# Side-chain substitutions in a minibinder against an SDR family oxidoreductase

The target was an SDR family oxidoreductase from Alphaproteobacteria: MGRIAITGGAGGIGAATVTLLQAAGLEAVSLDLAENPDAAESHIVDVSDEAQVAEALGRAGPLTGLVCIAGTNAFGRVEDLDWQDWRRVMAVNVRGAMLAMKHAQLSPGGAVVLMASVSAHIGTDGYTCYHASKGAVLGLMRATSGEFAPRGIRVNAVSPGWVDTPFTDRGLAVLPDPDAVRAGAGAAHILGRMARPEEVAEAIAFLLSDAASFVTGTELIVDGGFLRKR

The starting design was a three-helix minibinder of 83 residues: SLIDEAFKERFDKLLEEAAKKAKEDGDYTQLLMLMETIADVAGEYIKKKLKRGEELSSSSKKDLEEFIKFYKKAKKIIAEASQ

A model of the two together, with the target as the first chain:
């Protein structure tokens, strides 16, 4: 029975991944700032804090896989960017993934999936640190794929476009009409819609599985054609 | 406090830029990222406070109210740009 640790396991994509993997008979271990009561194990962890990550992954024990989904964002053009926002985004999106890989007790033949984004390949004015962090995740994936290969461990990344997560569940009752937001984001994709969290989770599960036994050091883009839409 | 005057100035500047792109180019991407970023930052902040078993302090509630104001500004601009 395989055990998979998932950072960000209480969020939209993370929760869908926990559910999907457990339906396939695997044990999911969630590491998130919030509890996921559906996971086989749930640890309250700030992924940017090495002591917290090391303790949680020590308690999780031997793993057949690791999925790094935890992430955050900040706004600012490079000339106005707040240094503390840069540090926070890099600490969660990049250092958090590195710390999870450093401390995970990965078994020989295991697999790692990092969460990048279409934002690693494009720029949007005013989000300098987010785009930089997602580019860095791809660099981290490439470097660690070589380092982990002698142990038989594969390392890959998933890059989604816009993913339709429960936005109103965050308690912000003044949010705009969710259908209008979905329509605006959807139009940027060839498939005409945002991804469901489960669709990204399926790609993660594929990269974790033996069906991907010759797949390492690569990025699986799951963007409904976002990067190809004109 | 999490939200100081420099933060407010950067937010207002980015919001005005994003509104201009939405109105002139029909490109809502910056506005959508702004709204999602505010929700993520507010959510992360609240989760860290509650993780420690703490009730929200008056300072934390004030920061949350500011996040809601920023979100309402973005919503108004999206409505105006869609005219």
């Amino acid at each position: 029975m395989g055990r998979i640790a998932i950072t960000g396991g209480a969020g939209g994509i993370g929760a869908a991944t926990v559910t999907l993997l457990q339906a396939a008979g695997l044990e999911a271990v969630s590491l998130d700032l919030a509890e996921n009561p559906d996971a086989a194990e749930s640890h309250i962890v700030d992924v940017s804090d090495e002591a917290q990550v090391a303790e949680a992954l020590g308690r999780a024990g031997p793993l057949t896989g690791l999925v790094c989904i935890a992430g955050t964002n900040a706004f600012g053009r490079v000339e106005d960017l707040d240094w503390q926002d840069w540090r926070r985004v890099m600490a969660v999106n990049v250092r958090g993934a590195m710390l999870a890989m450093k401390h995970a007790q990965l078994s020989p033949g295991g697999a790692v999936v990092l969460m990048a984004s279409v934002s690693a390949h494009i720029g949007t004015d005013g989000y300098t640190c987010y785009h930089a962090s997602k580019g860095a995740v791809l660099g981290l994936m490439r470097a660690t794929s070589g380092e982990f290969a002698p142990r038989g461990i594969r390392v890959n990344a998933v890059s989604p476009g816009w993913v339709d997560t429960p936005f109103t569940d965050r308690g912000l009752a003044v949010l705009p009409d969710p259908d209008a937001v979905r329509a605006g984001a959807g139009a940027a994709h060839i498939l005409g819609r945002m991804a469901r969290p489960e669709e990204v989770a399926e790609a993660i599960a594929f990269l974790l599985s033996d069906a991907a036994s010759f797949v390492t050091g690569t990025e699986l883009i799951v963007d409904g054609g976002f990067l190809r839409k004109r | 406090s999490l939200i100081d005057e420099a933060f407010k100035e950067r937010f207002d500047k980015l919001l005005e830029e994003a509104a201009k792109k939405a109105k002139e180019d029909g490109d809502y991407t910056q506005l959508l990222m702004l709204m999602e970023t505010i929700a993520d930052v507010a959510g992360e902040y609240i989760k860290k406070k509650l993780k420690r078993g703490e009730e929200l302090s008056s300072s934390s509630k004030k920061d949350l109210e500011e996040f809601i104001k920023f979100y309402k500004k973005a919503k108004k601009i999206i409505a105006e740009a869609s005219q």

Helix 1 of the binder lay over target Phe75 and its charged neighbours. Helix 2 ran from target Trp162 and Tyr127, past Asn73, to Leu33 and Asp46, while helix 3 met the target loop carrying Val174 and Pro176. All structures and outcomes reflect how a prediction model saw the interface, and none was measured in a laboratory. Each mutant was compared with the parent, meaning the best design up to that point, and its substitutions were kept only where stated.

## Helix 2 and the target's Phe75 and Leu33 patches

The mutant combining Thr37Leu, Lys48Glu, Lys72Ser and Lys75Leu was less likely to bind than the starting design, by the model. In the parent, binder Thr37 hydrogen-bonded to target Asn73, and binder Lys48 formed a salt bridge with target Asp46. Leucine has no hydroxyl and glutamate would repel aspartate, so either change could have been costly, but the mutant could not be placed reliably enough to tell.

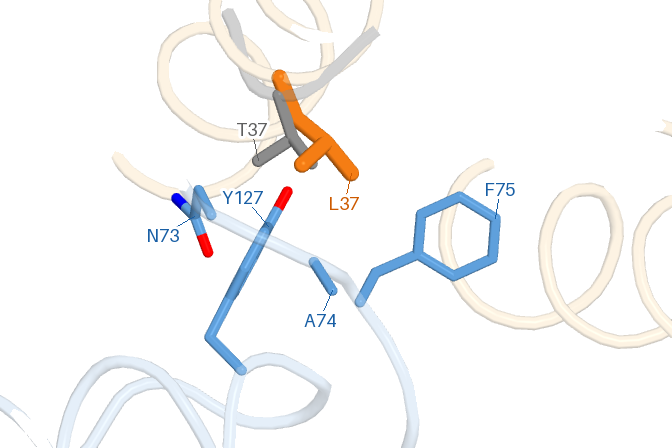
Thr37Leu is shown with the old side chain in gray, the new one in orange, and target Asn73, Ala74, Phe75 and Tyr127 in blue. Each close-up shows one of several predicted models, with close polar atoms joined by dashes; some don't hold up in repeat predictions, and the text doesn't count them.

Phe7Leu with Glu44Ala was inferior by the score. Binder Phe7 had rested against target Phe75, while binder Glu44 had hydrogen-bonded to target Thr72 and paired with Arg88. The mutant's position was uncertain, although alanine could have supplied neither polar interaction.

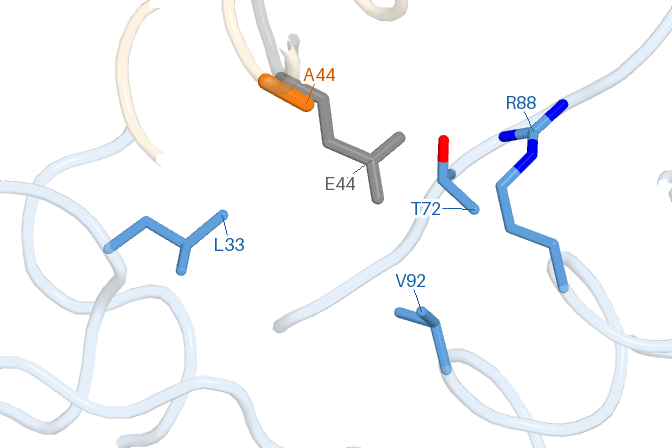
Glu44Ala is shown among target Leu33, Thr72, Arg88 and Val92.

Leu14Ile and Lys51Met gave a mutant that was superior by the score and became the parent. Binder Ile14 kept the leucine's contacts with target Phe75, Gly126 and Tyr127. Binder Met51 gave up a hydrogen bond to target Gln52 but spread from Ile44 onto Leu33, Val45 and Asp46. A flexible, uncharged side chain plausibly suited this largely nonpolar patch, though neither substitution was tested alone.

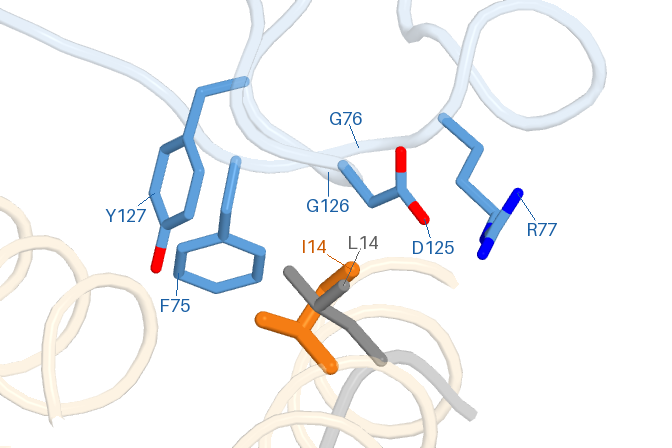
Leu14Ile is shown beside target Phe75, Gly126 and Tyr127.

By the model, Leu32Met with Lys47Arg was less likely to bind than this new parent. Binder Leu32 had nestled among target Trp162, Leu172 and Val181, and binder Lys47 had lain along target Leu33 and Ala34. Both substitutions preserved chemical class, which suggested a sensitivity to shape, but no dependable arrangement emerged to confirm it.

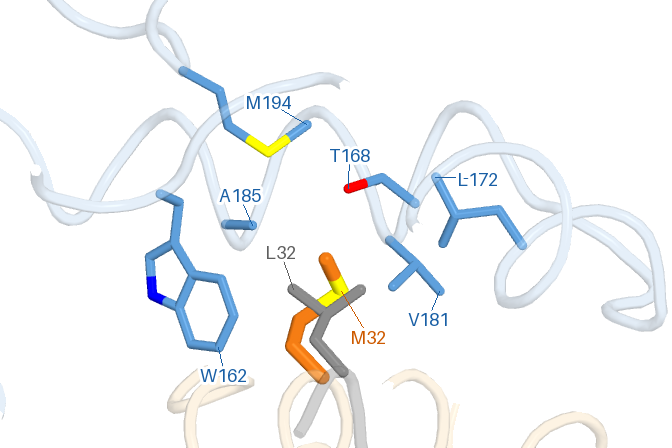
Leu32Met is shown near target Trp162, Leu172, Val181 and Ala185.

The Thr37Val and Lys48Glu mutant was far inferior by the score, and its placement was unresolved. Valine matches threonine in shape but lacks the hydroxyl for bonding to target Asn73, and glutamate again replaced the binder lysine that had paired with target Asp46. At least one of these polar interactions probably mattered.

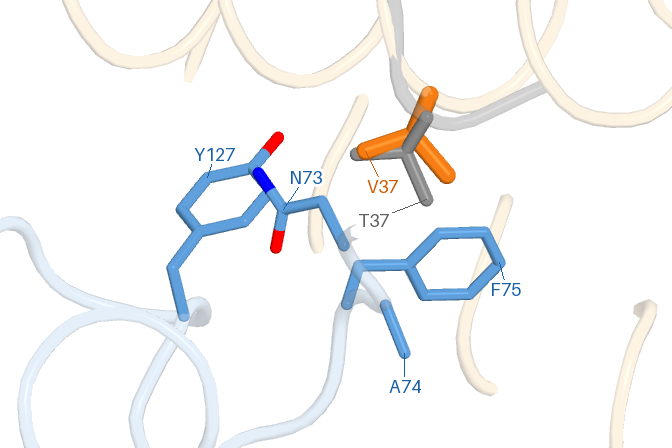
Thr37Val is shown against target Asn73, Ala74, Phe75 and Tyr127.

## The flanking helices and the target's Trp162 surface

Tyr71Val with Lys75Phe left the score about level, so the parent was retained. On helix 3, Val71 lost the tyrosine's contact with target Val174, while the new phenylalanine settled against target Val174 and Leu175, where lysine had only grazed the loop. The gain and loss may have cancelled.

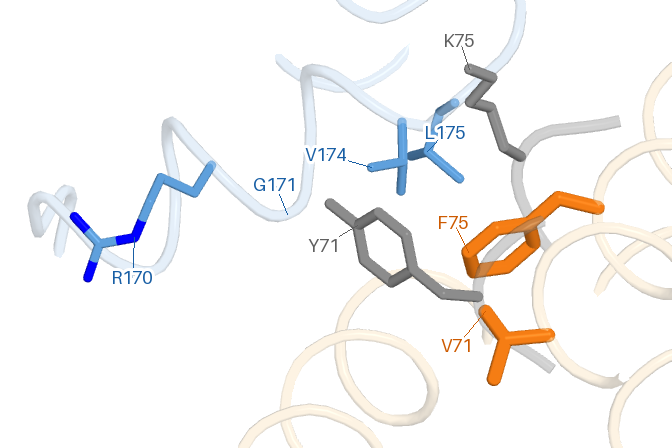
Lys75Phe and Tyr71Val are shown with target Arg170, Gly171, Val174 and Leu175.

Phe7Lys and Ile14Met made binding less likely, by the model. Binder Met14 touched the same residues as isoleucine had. Binder Lys7 left target Phe75 for salt bridges with Asp82 and Asp85, while binder Arg10 lost its hold on target Phe75 and Asp85. The new ion pairs apparently did not compensate for uncovering the aromatic ring.

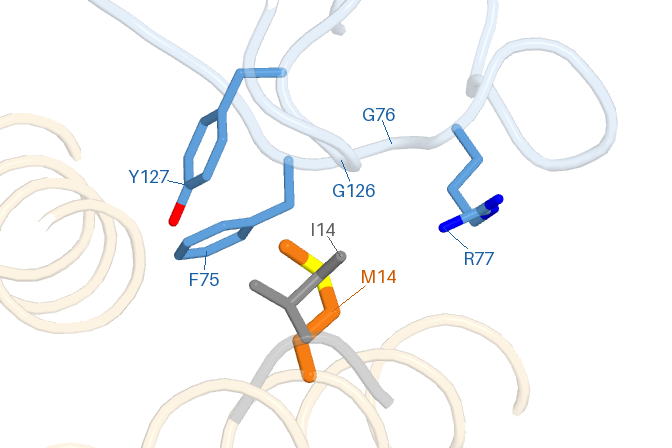
Ile14Met is shown beside target Phe75, Gly126 and Tyr127.

Glu36Tyr, paired with the reversion Met51Lys, was inferior by the score. Binder Glu36 had leaned on target Phe167, and binder Met51 had covered the patch around target Leu33 and Ile44. The result was consistent with a preference for methionine there, but without a trustworthy complex the bulky tyrosine was equally suspect.

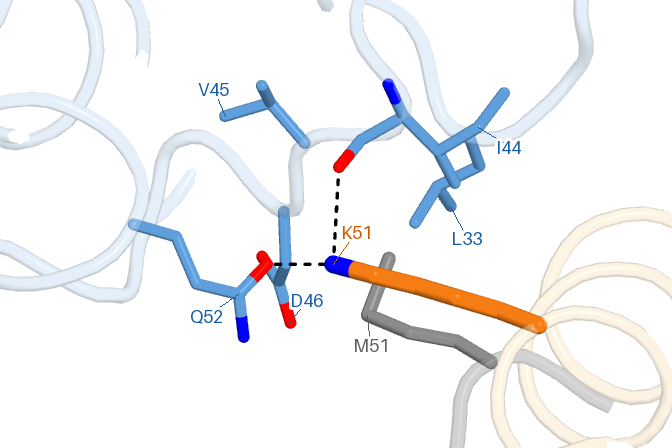
Met51Lys is shown with target Leu33, Ile44, Val45, Asp46 and Gln52.

A mutant carrying Phe7Lys and Thr29Leu was far less likely to bind, by the model, which found no convincing orientation for it. It again removed an aromatic partner of target Phe75, and it also replaced a small polar binder residue adjoining target Thr124 and Trp162. Leucine may have fitted that partly polar site poorly.

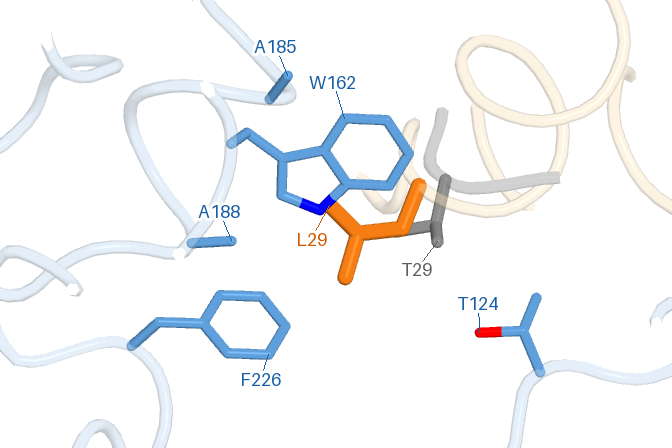
Thr29Leu is shown near target Thr124, Trp162 and Phe226.

Glu17Leu with Lys75Glu proved inferior by the score. Binder Leu17 exchanged a salt bridge with target Arg77 for simple contact with Asp125, and binder Glu75 lay against target Val174. Each substitution thus set a charged residue against a nonpolar one, a plausible cost in both places.

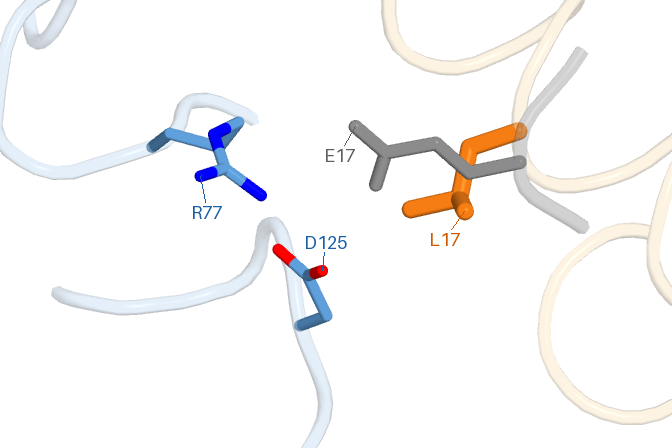
Glu17Leu is shown with target Arg77 and Asp125.

By the score, the Arg10Tyr and Met33Trp mutant was far inferior. Binder Arg10 had touched target Phe75 and Asp80 and paired with Asp85, while binder Met33 had fitted among target Thr124, Tyr127, Tyr130 and Trp162. Tyrosine removed the charge, and a rigid indole may have overfilled the methionine's pocket, although the predicted geometry was too uncertain to show this.

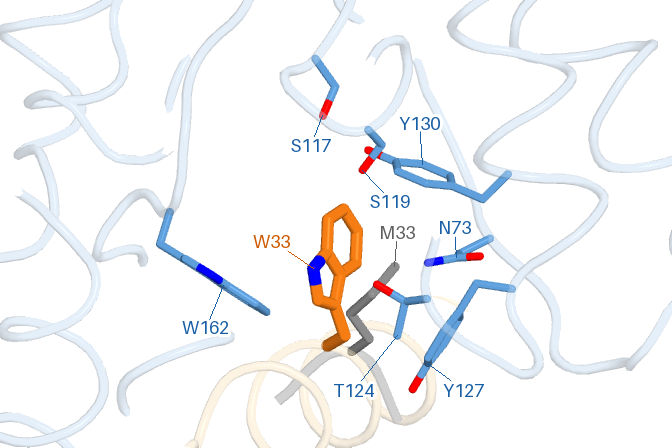
Met33Trp is shown among target Thr124, Tyr127, Tyr130 and Trp162.

Gln30His with Ile78Phe was less likely to bind, by the model. Binder His30 still touched target Thr124, but the glutamine's hydrogen bonds to the target's Asp125 backbone and Tyr127 were gone. Binder Phe78 reached target Pro176 and Val181, so the lost polar bonds may have outweighed the added nonpolar contact.

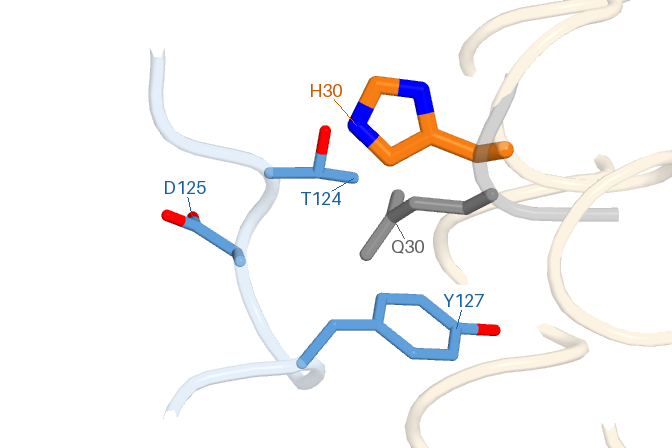
Gln30His is shown beside target Thr124, Asp125 and Tyr127.

## The target's Leu172–Gly184 segment and the central interface

Together, Thr29Asn, Glu36Gln, Lys75Phe and Ile78Leu were far superior by the score, and all were carried forward. Binder Asn29 hydrogen-bonded to target Trp162 and touched Phe226, while binder Gln36 lay against target Trp162 instead of Phe167. On helix 3, two marginal contacts became firm: binder Phe75 met target Pro176 and Val181, and binder Leu78 also reached that valine. Both the hydrogen bond and the nonpolar packing may have helped, but their shares could not be separated.

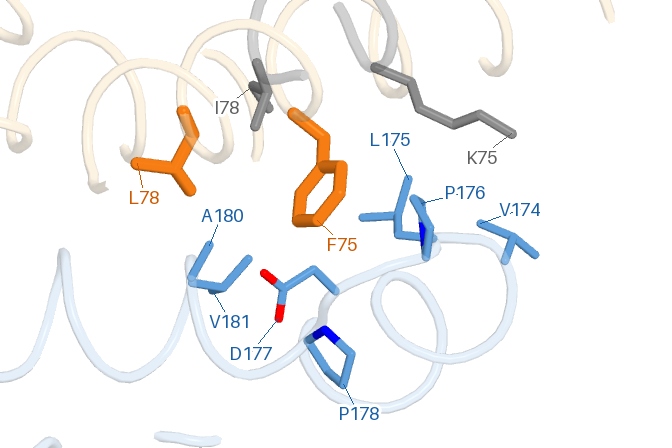
Lys75Phe and Ile78Leu are shown with target Leu175, Pro176, Ala180 and Val181.

Against that parent, Gln36Met with Glu44Gln was inferior by the score. Binder Met36 stayed on target Trp162. Binder Gln44 kept the hydrogen bond to target Thr72 and added one to the Gly71 backbone, but lost the salt bridge with Arg88. As with the earlier alanine, the result suggested that the negative charge at binder position 44 was useful.

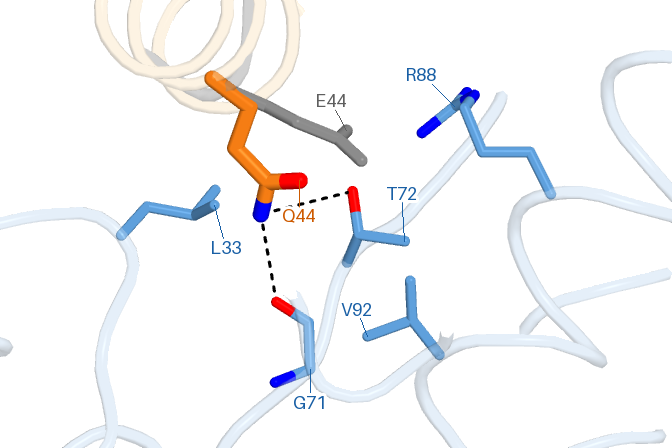
Glu44Gln is shown near target Leu33, Gly71, Thr72 and Arg88.

The model rated the Tyr28Met and Leu34Asp mutant less likely to bind. Binder Met28 only brushed target Gly184, on which the tyrosine had rested. Binder Asp34 gained a hydrogen bond to target Tyr127, but both it and binder Phe11 lost contact with target Phe75. A carboxylate was probably a poor replacement for leucine beside that ring.

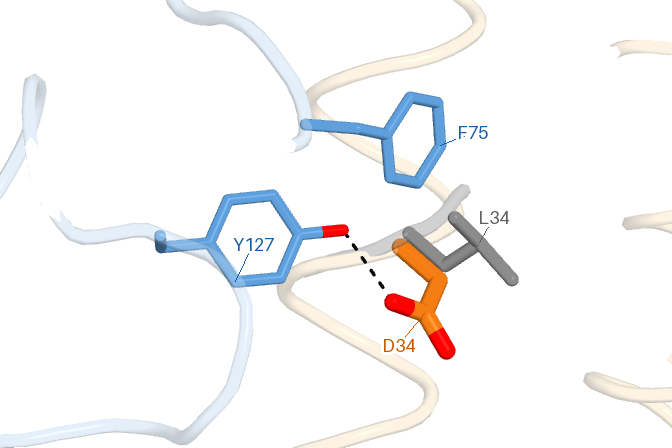
Leu34Asp is shown with target Phe75 and Tyr127.

Ile68Lys with Ser82Leu was more likely to bind, by the model, and this mutant became the parent. Neither original residue had engaged the target consistently. Binder Lys68 now lay along target Leu172 and Ala173, and binder Leu82 covered target Ala180 and Gly184. The longer side chains appeared to extend the packing of helix 3 in both directions.

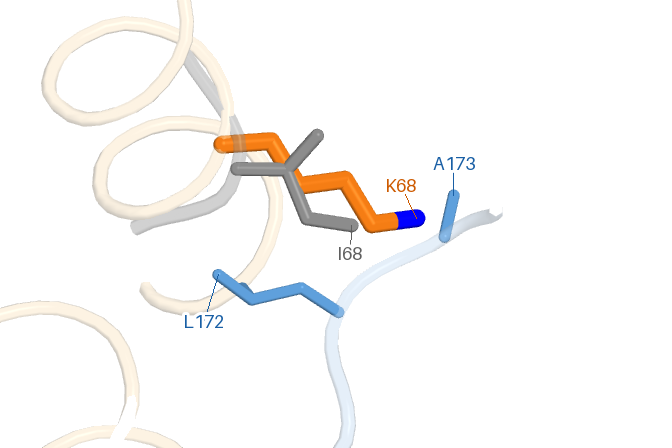
Ile68Lys is shown beside target Leu172 and Ala173.

Arg10Phe with Asn29Gln was far inferior by the score. Binder Phe10 stayed on target Phe75 but lost the arginine's contacts with Asp80 and Asp85, and binder Lys13 lost its salt bridges to target Glu79 and Asp80. Binder Gln29 still hydrogen-bonded to target Trp162 and gained Thr124, while leaving Phe226. The disrupted charge network seemed the likelier cause, although the longer amide could have contributed.

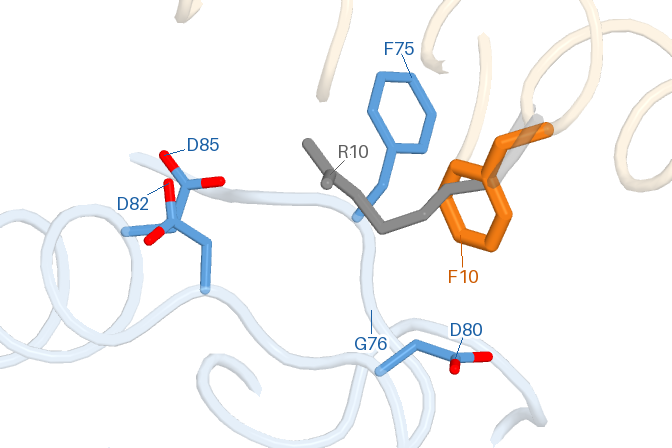
Arg10Phe is shown with target Phe75, Gly76, Asp80, Asp82 and Asp85.

## The interface as a whole

The best design carried Leu14Ile, Thr29Asn, Glu36Gln, Lys51Met, Ile68Lys, Lys75Phe, Ile78Leu and Ser82Leu. It was far superior to the starting design by the score, and its interface was predicted with confidence.

Its sequence was: SLIDEAFKERFDKILEEAAKKAKEDGDYNQLLMLMQTIADVAGEYIKKKLMRGEELSSSSKKDLEEFKKFYKKAFKILAEALQ

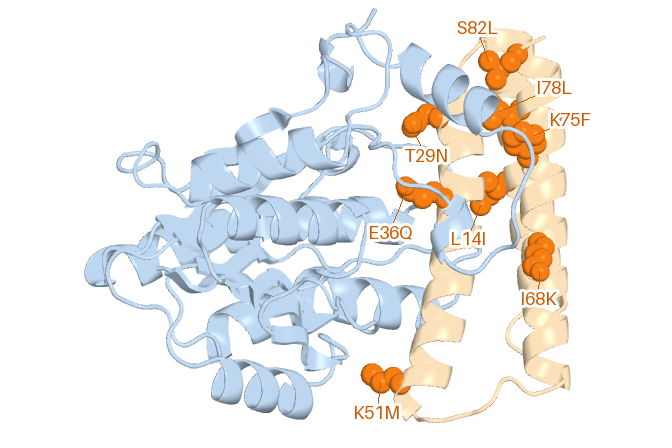
The final complex is shown with the target in pale blue, the binder in pale orange, and side chains that differ from the start as orange spheres.

Because substitutions always came in groups, the preferences of single positions remained inferences. The predictions favored a nonpolar cover for target Phe75, made of binder Phe7, Phe11, Ile14 and Leu34. Around it they favored complementary charges, with binder Arg10 and Lys13 facing target carboxylates and binder Glu17 facing target Arg77.

Along helix 2, they favored hydrogen bonds from Asn29, Gln30 and Thr37 to target Trp162, Asp125 and Asn73, respectively, together with nonpolar side chains at binder Leu32, Met33 and Met51. An acid at binder position 44 and a base at 48 matched target Arg88 and Asp46. On helix 3, they favored a long packing face, formed by Lys68, Tyr71, Phe75, Leu78 and Leu82, against the target's Leu172–Gly184 segment.

The predictions disfavored mutants that removed or reversed the paired charges, dropped the central hydrogen bonds, put charged residues at binder positions 7 or 34, or placed a bulky ring at position 33. New contacts elsewhere did not make up for such changes.